The target was a DUF2188 domain-containing protein from Alphaproteobacteria.

Target sequence: MRYRVYSGPRGSESASPLEKDRWLFKEYAALDDALGWAQHVHDHGGVALLIEGDDGTILNKREIAAALSSGERQPSRA

Starting minibinder sequence: SLRRRLPRLEKEILERFGEYHKIRADKSKKKKRKKRRLRRKLRKVAKKAVRLLREKGLEEKAERLERRANKAKALFEILQIIVNMLNVIEQAQ

Co-folded model of the target and the binder:
């Protein structure tokens, strides 16, 4: 499984699929690790904008923030 | 040690990414100078990341990624190559 985390600077809005080449990304084998990177981004003045998995997982900015706030894994929706 | 250097580099690359976005929005005559300055900062971060790759014994990856970063003209491309270096270092732990 590959989960890609897109990020932008503080104040960035959600990333559209057409704008993904403007946002840095990192890839992880596990969703928990992708969320860990998203947390690191939030801790350092950025914002995680989108997580996409090749299993069909899609988390938008709001869903990522909710997952980080709860301390739980984001429920997968494929 | 790696426990402090990797998070420090990750923080630094996020700060440089913020600068990149500010430069993209810059309409002044100084935009070109700002791009050149950011490029120099990114090259320094890349050298630190390459050093960590080599310390992990990943010499072939270090050489390949360093060459790509040095050839890249677009600031965004350099940023992404550095992030890739950091990801490889992280996975090698």
């Amino acid at each position: 499984m590959r989960y890609r985390v897109y990020s932008g600077p503080r104040g960035s809005e959600s990333a559209s699929p057409l704008e993904k080449d403007r946002w840095l990304f990192k890839e992880y084998a596990a969703l928990d690790d992708a969320l860990g990177w998203a947390q690191h981004v939030h801790d350092h003045g950025g914002v995680a904008l989108l997580i996409e998995g090749d299993d069909g997982t899609i988390l938008n900015k709001r869903e990522i923030a909710a997952a980080l706030s709860s301390g739980e894994r984001q429920p997968s929706r494929a | 040690s790696l426990r402090r250097r990797l998070p420090r580099l990750e923080k630094e690359i996020l700060e440089r990414f913020g600068e990149y976005h500010k430069i993209r929005a810059d309409k002044s005559k100084k935009k070109k100078r700002k791009k050149r300055r950011l490029r120099r900062k990114l090259r320094k971060v890349a050298k630190k990341a390459v050093r960590l790759l080599r310390e992990k014994g990943l010499e072939e990856k270090a050489e390949r990624l360093e060459r790509r970063a040095n050839k890249a003209k677009a600031l965004f491309e350099i940023l992404q190559i550095i992030v890739n270096m950091l990801n490889v270092i992280e996975q090698a732990q």

All structures, and all judgments of whether a mutation strengthened, weakened or maintained binding, came from computation rather than measurement.

## Variant 1: F17R and H21D

The starting design served as the first template, the best design so far against which a variant was compared. F17R and H21D placed charges on its helix 1, where Phe17 had rested against the target's Gly8, Trp23 and Leu24, and His21 against the target's Pro9 and Trp23.

Predicted binding was weaker, and the template was retained. The variant could not be placed reliably on the target, so its contacts were unknown. Charged groups are costly to remove from water and probably suited this largely nonpolar patch poorly, although either mutation could have been responsible.

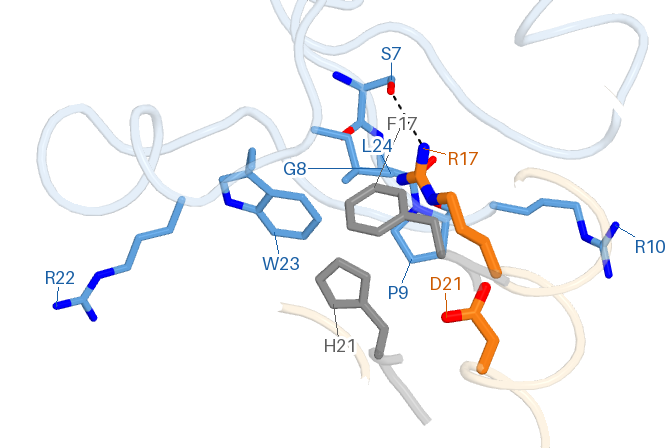
F17R and H21D are shown near target Gly8, Pro9, Trp23 and Leu24, with old side chains in gray, new ones in orange and target residues in blue. Throughout, dashed lines are the polar contacts of just the one model drawn; the discussion ignores those that don't recur across predictions.

## Variant 2: E10D and E90D

E10D in helix 1 and E90D in helix 4 shortened two binder glutamates, both of which had formed salt bridges with the target's Lys26. Glu10 had also contacted target Trp37 and His40, while Glu90 had hydrogen-bonded to target Tyr28.

The variant scored below the template and was dropped. No dependable complex emerged. Aspartate keeps the charge of glutamate but is one methylene shorter, so lost reach at one or both positions was a plausible cause.

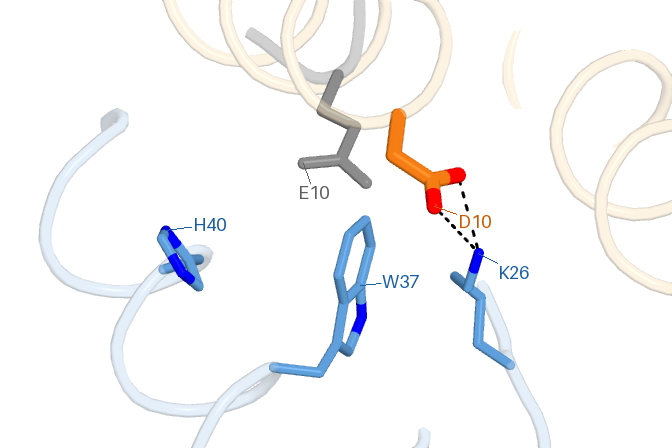
E10D is shown with target Lys26, Trp37 and His40.

## Variant 3: A74S and V83L

A74S altered a binder loop residue that had no persistent contact with the target. V83L enlarged a helix 4 residue that had lain against target Leu24 and Lys26.

Predicted affinity rose, and the variant became the template. Ser74 likewise made no lasting contact, whereas Leu83 touched target Leu24 and reached Trp37 in place of Lys26. Helix 1 also readjusted: binder Leu14 exchanged target Val41 for His40, Phe17 gained Val41, and Tyr20 met Leu24. Binder Glu10 lost its salt bridge to target Lys26, and Lys11 its contact with His44. The longer leucine may have better filled the hydrophobic space between the target's strand and helix, but its effect was not separated from that of A74S.

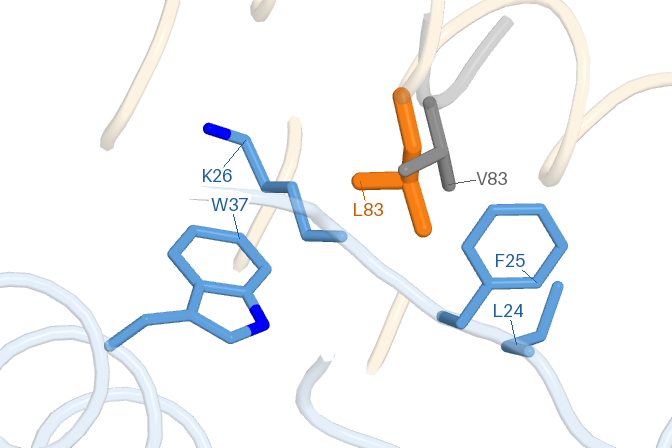
V83L is shown with target Leu24, Phe25, Lys26 and Trp37.

## Variant 4: E10M and L14Q

E10M and L14Q both lay in binder helix 1. In the updated template, Glu10 had only grazed target Trp37, while Leu14 had sat against Trp37, His40 and His44 on the target's helix.

Predicted affinity fell sharply, so neither mutation was kept. The binding mode was too uncertain to assign contacts. Glutamine may have brought an unsatisfied polar amide against the aromatic rings, and methionine removed a charge that could pair with target Lys26. The two explanations could not be distinguished.

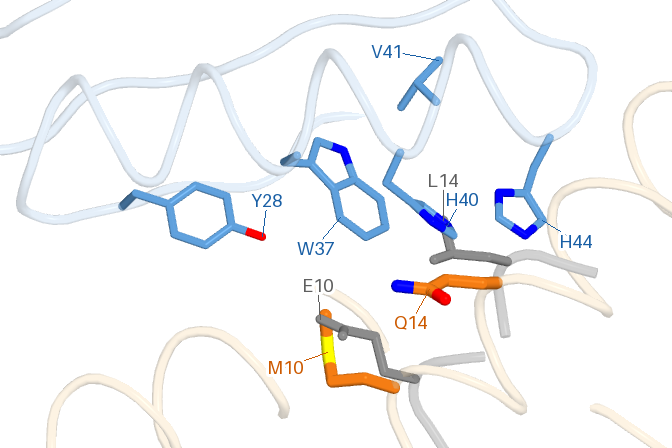
L14Q and E10M are shown with target Tyr28, Trp37, His40, Val41 and His44.

## Variant 5: L79I

L79I replaced a leucine in binder helix 4 with its isomer. Leu79 had been in contact with the target's Leu24.

The mutation was disfavored by the calculation and was discarded. The model gave no trustworthy position for the binder. Because size and hydrophobicity were conserved, shape was the likely issue: isoleucine branches next to the backbone, which makes it less suited to a helix and may have spoiled the fit against target Leu24.

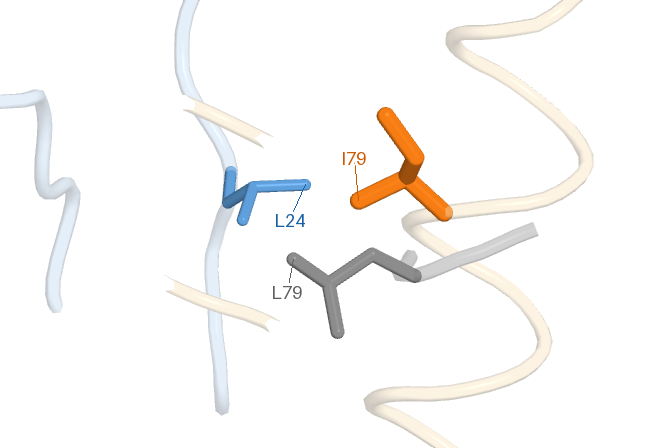
L79I is shown beside target Leu24.

## Variant 6: N87F

N87F substituted an aromatic ring for an amide in binder helix 4. Asn87 had lain against target Lys26 and hydrogen-bonded both to that residue and to the backbone of Glu27.

The variant scored far below the template, which stayed in place. No well-defined complex was obtained. A phenylalanine side chain cannot make these hydrogen bonds, and its bulk probably crowded the target strand while leaving polar groups there without partners.

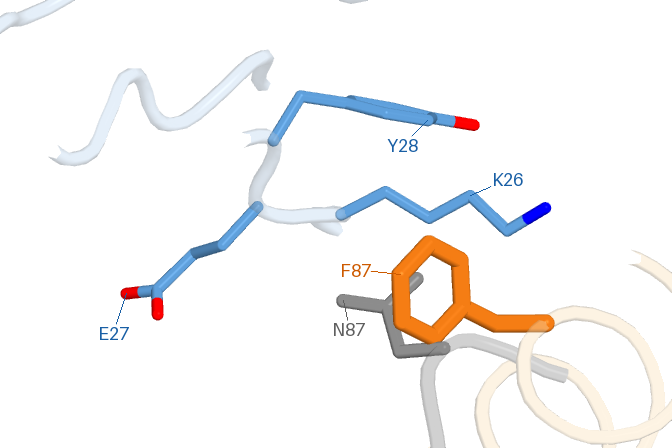
N87F is shown with target Lys26, Glu27 and Tyr28.

## Variant 7: R24E and E90R

R24E and E90R reversed two charges on the binder. Arg24 in helix 1 had touched target Pro9, and Glu90 in helix 4 had formed a salt bridge with target Lys26.

Predicted binding was much weaker, and the pair was rejected. The variant's placement on the target was unresolved. Both mutations changed the electrostatics at the margins of the interface, but this result alone could not show whether the loss came from one of them or from their combination.

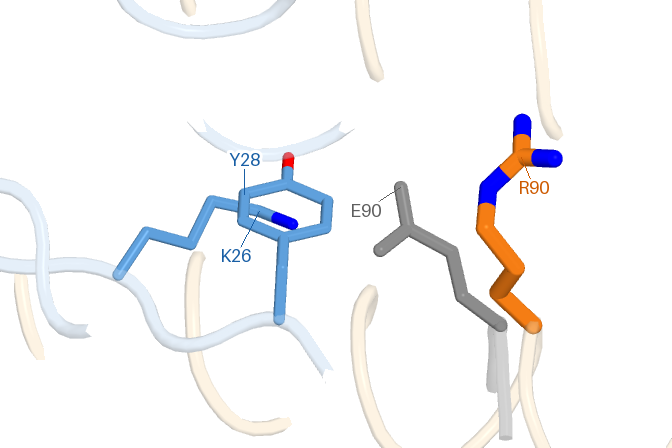
E90R is shown near target Lys26 and Tyr28, with the variant superimposed on the template's pose.

## Variant 8: F17K and F76Q

F17K and F76Q replaced two binder phenylalanines. Phe17 had contacted target Ser7, Leu24 and Val41, while Phe76 in helix 4 had covered target Arg22, Trp23 and Leu24.

The calculation strongly disfavored the variant, leaving the template unchanged. It yielded no credible docked structure. As in variant 1, a positive charge at binder position 17 accompanied a loss, suggesting that this site needed a nonpolar side chain. A contribution from F76Q could not be excluded.

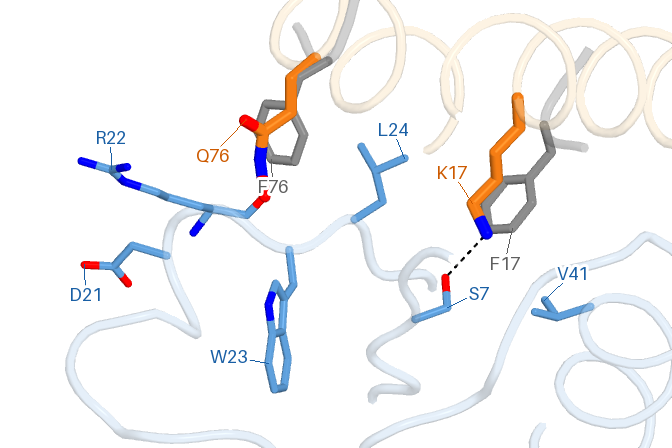
F76Q and F17K are shown with target Ser7, Arg22, Trp23, Leu24 and Val41.

## Variant 9: I81T

I81T introduced a smaller, more polar residue into binder helix 4. Ile81 had made no consistent contact with the target.

The variant scored above the template and replaced it. Thr81 did not engage the target either, so the contacts did not explain the gain. An indirect effect on the binder's own helices was possible.

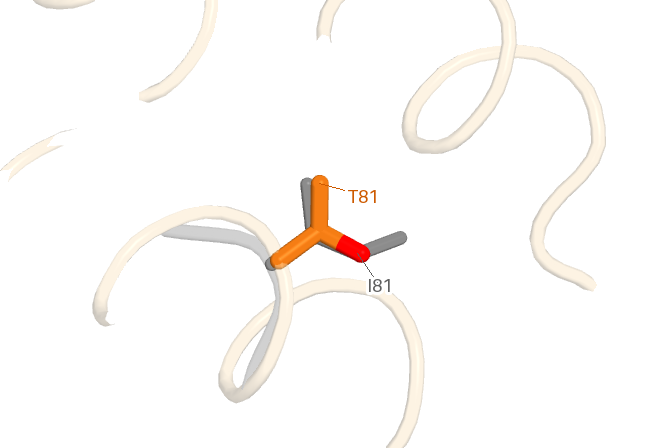
I81T is shown with no target residue close enough to be drawn.

## Variant 10: F17M and H21W

F17M and H21W changed two residues one turn apart on binder helix 1. Phe17 had rested against target Ser7, Leu24 and Val41, and His21 against target Gly8 and Pro9.

Predicted binding was stronger, and both mutations were carried forward. Met17 contacted target Leu24 and Trp37, while Trp21 spread across target Ser7, Gly8, Pro9, Val41, Gly45 and Gly46. Binder Leu14 regained target Val41, Arg24 came near the like-charged target Arg22, and Asn87 no longer lay closely against Lys26. Glycines leave their backbone accessible, which probably let the broad indole ring lie close, and the flexible methionine may have made room for it while remaining nonpolar. Neither mutation was tested alone.

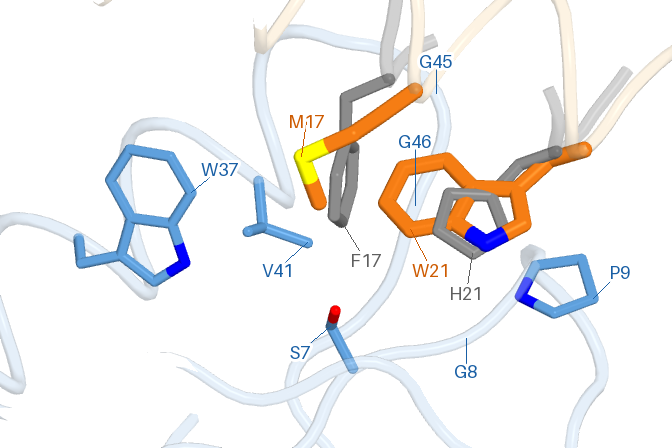
H21W and F17M are shown with target Ser7, Gly8, Pro9, Trp37, Val41, Gly45 and Gly46.

## Variant 11: E15I and F76K

E15I replaced a glutamate in binder helix 1 that had only brushed target His44. F76K replaced the ring that had lain over target Arg22, Trp23 and Leu24.

Predicted affinity was essentially unchanged, and the template was kept. Ile15 remained in marginal contact with target His44. Lys76 gave up the ring's contacts but hydrogen-bonded to the backbone of target Asp21, which may have compensated for the lost packing.

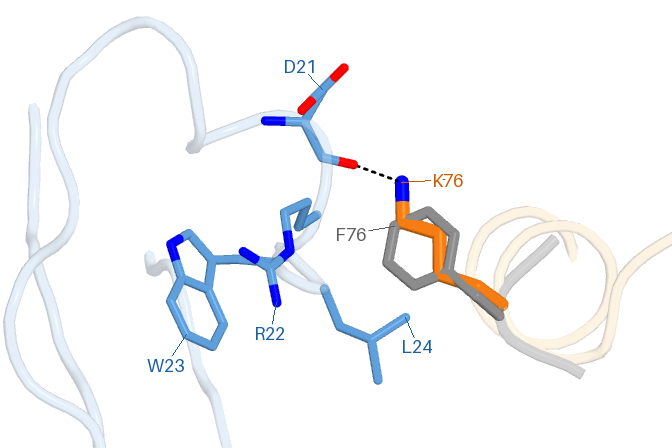
F76K is shown with target Asp21, Arg22, Trp23 and Leu24.

## Variant 12: L14A

L14A cut a binder side chain back to a methyl group. Leu14 had contacted target Trp37, His40, Val41 and His44.

The variant scored about level with the template and was not adopted. Ala14 still touched target Trp37 and His44. Binder Ile13 now reached Trp37 as well, and Glu10 formed a salt bridge with target Lys26 and a hydrogen bond with Tyr28. Binder Tyr20 lost target Leu24, and Arg24 moved away from target Arg22. The neighbors' new contacts apparently offset the missing bulk. The loss in variant 4 was therefore more likely due to glutamine's polarity or to E10M than to the absence of leucine.

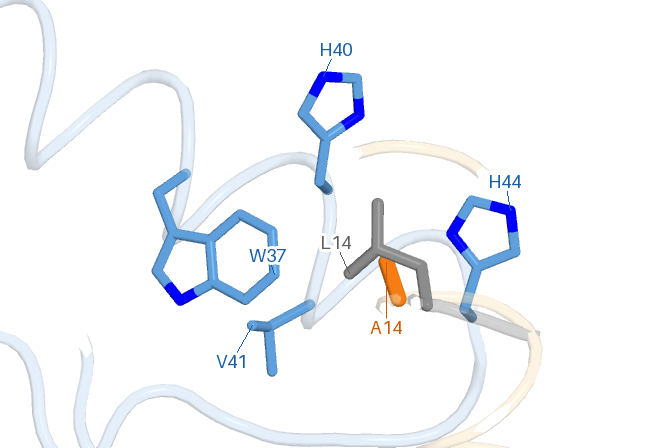
L14A is shown with target Trp37, His40, Val41 and His44.

## Variant 13: F76K

F76K was next made alone, again removing the binder ring that had covered target Arg22, Trp23 and Leu24.

The mutation was expected neither to help nor to hurt, and Phe76 was retained. Lys76 again hydrogen-bonded to the backbone of target Asp21, and here it also lay along Arg22 and Leu24. Binder Asn87 regained close contact with target Lys26 but lost its bond to the Glu27 backbone. Lysine's aliphatic stem and polar tip seemed to be an adequate substitute for the ring. This tolerance pointed toward F17K as the larger problem in variant 8, although glutamine was never tested alone at position 76.

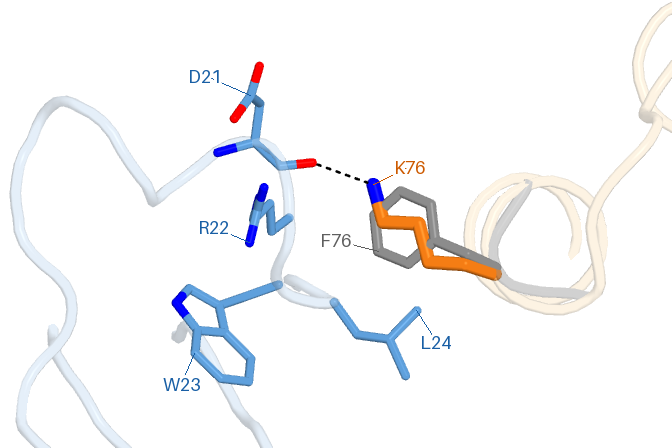
The single mutation F76K is shown with target Asp21, Arg22, Trp23 and Leu24.

## Variant 14: Q80E and E90D

Q80E and E90D both lay in binder helix 4. Gln80 had contacted target Leu24 and Phe25 and hydrogen-bonded to the Phe25 backbone, while Glu90 had paired with target Lys26.

Predicted affinity fell, and the variant was set aside. Glu80 lost the hydrogen bond and kept only a glancing contact with target Leu24. Asp90 formed a salt bridge with target Arg2 instead, and binder Glu10 took over Lys26. Unlike an amide, a carboxylate cannot donate a hydrogen bond to a backbone carbonyl, which made Q80E a likely cause. However, E90D had also been present in the lower-scoring variant 2 and may have contributed.

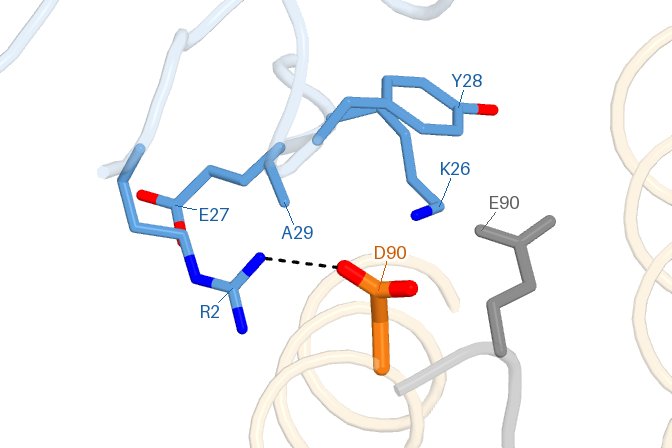
E90D is shown with target Arg2, Lys26, Glu27 and Tyr28.

## Variant 15: E90R

E90R, this time alone, reversed the charge of the binder glutamate that had formed a salt bridge with target Lys26.

The calculation favored the mutation, and the variant became the template. Arg90 lay against target Tyr28, despite the nearby positive charge of Lys26. Binder Glu10 formed a salt bridge with that lysine, Asn87 regained close contact with it, and Arg24 drew away from target Arg22. Arginine's flat guanidinium group suits aromatic rings, so the gain plausibly came from the tyrosine contact, with Glu10 balancing the charge. The result cast suspicion on R24E in variant 7, although that variant had been built on an earlier template.

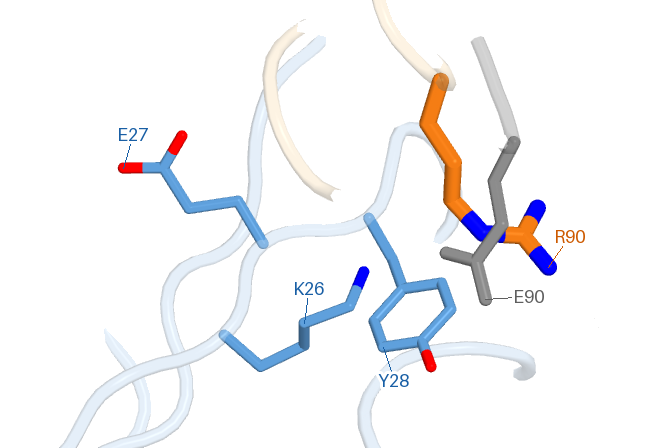
E90R is shown with target Lys26, Glu27 and Tyr28.

## Variant 16: R24G

R24G removed a side chain from binder helix 1. Arg24 had touched the target's Pro9.

Predicted binding was about the same, so the template stood. Gly24 had no sustained contact with the target, implying that the arginine's contact contributed little. If R24E had caused the loss in variant 7, the added glutamate was thus a likelier reason than the missing arginine.

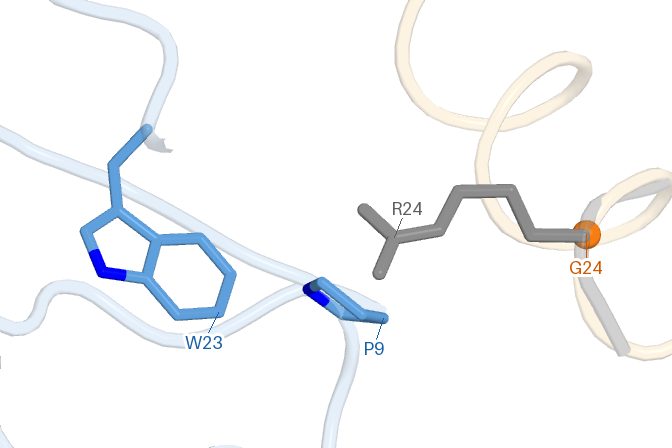
R24G is shown with target Pro9 and Trp23.

## Final design and preferences of the target

Variant 15 was the best design overall, carrying F17M, H21W, A74S, I81T, V83L and E90R. It scored far above the starting design, and its interface was predicted with confidence.

Final minibinder sequence: SLRRRLPRLEKEILERMGEYWKIRADKSKKKKRKKRRLRRKLRKVAKKAVRLLREKGLEEKAERLERRANKAKSLFEILQTILNMLNVIRQAQ

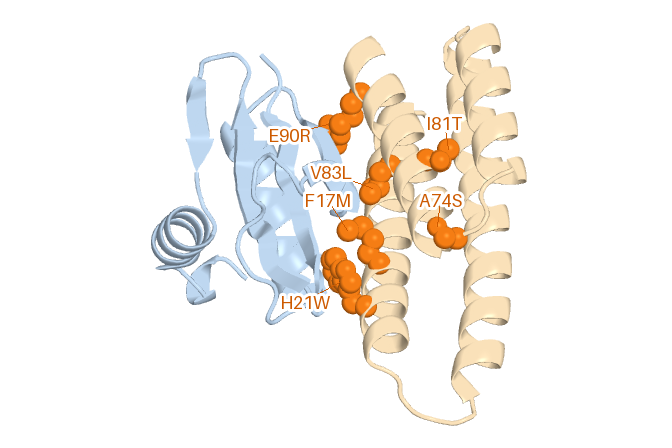
The final complex is shown with the target in pale blue, the binder in pale orange and the side chains that differ from the start as orange spheres.

The predictions favored a nonpolar center built around the target's Leu24 and Trp37, covered by binder Met17, Tyr20, Leu79 and Leu83. Shape mattered there, since leucine was preferred to isoleucine at position 79. Beside this center, the favored design placed a large aromatic residue, Trp21, over the target's Ser7 to Pro9, Val41, Gly45 and Gly46.

Along the target strand from Phe25 to Tyr28, the predictions favored polar partners: the amides of binder Gln80 and Asn87 for the backbone, binder Glu10 for Lys26, and binder Arg90 for Tyr28. Other binder positions were more permissive, with leucine or alanine accepted at 14, phenylalanine or lysine at 76, and arginine or glycine at 24. Binder Ser74 and Thr81 were carried forward without a role in target contacts.

The clearest substitutions to avoid were N87F and L79I, each disfavored on its own. On the less direct evidence of paired mutations, the predictions also argued against charges at binder positions 17 and 21, glutamine at 14, methionine at 10, aspartate at 10 or 90, and glutamate at 24 or 80.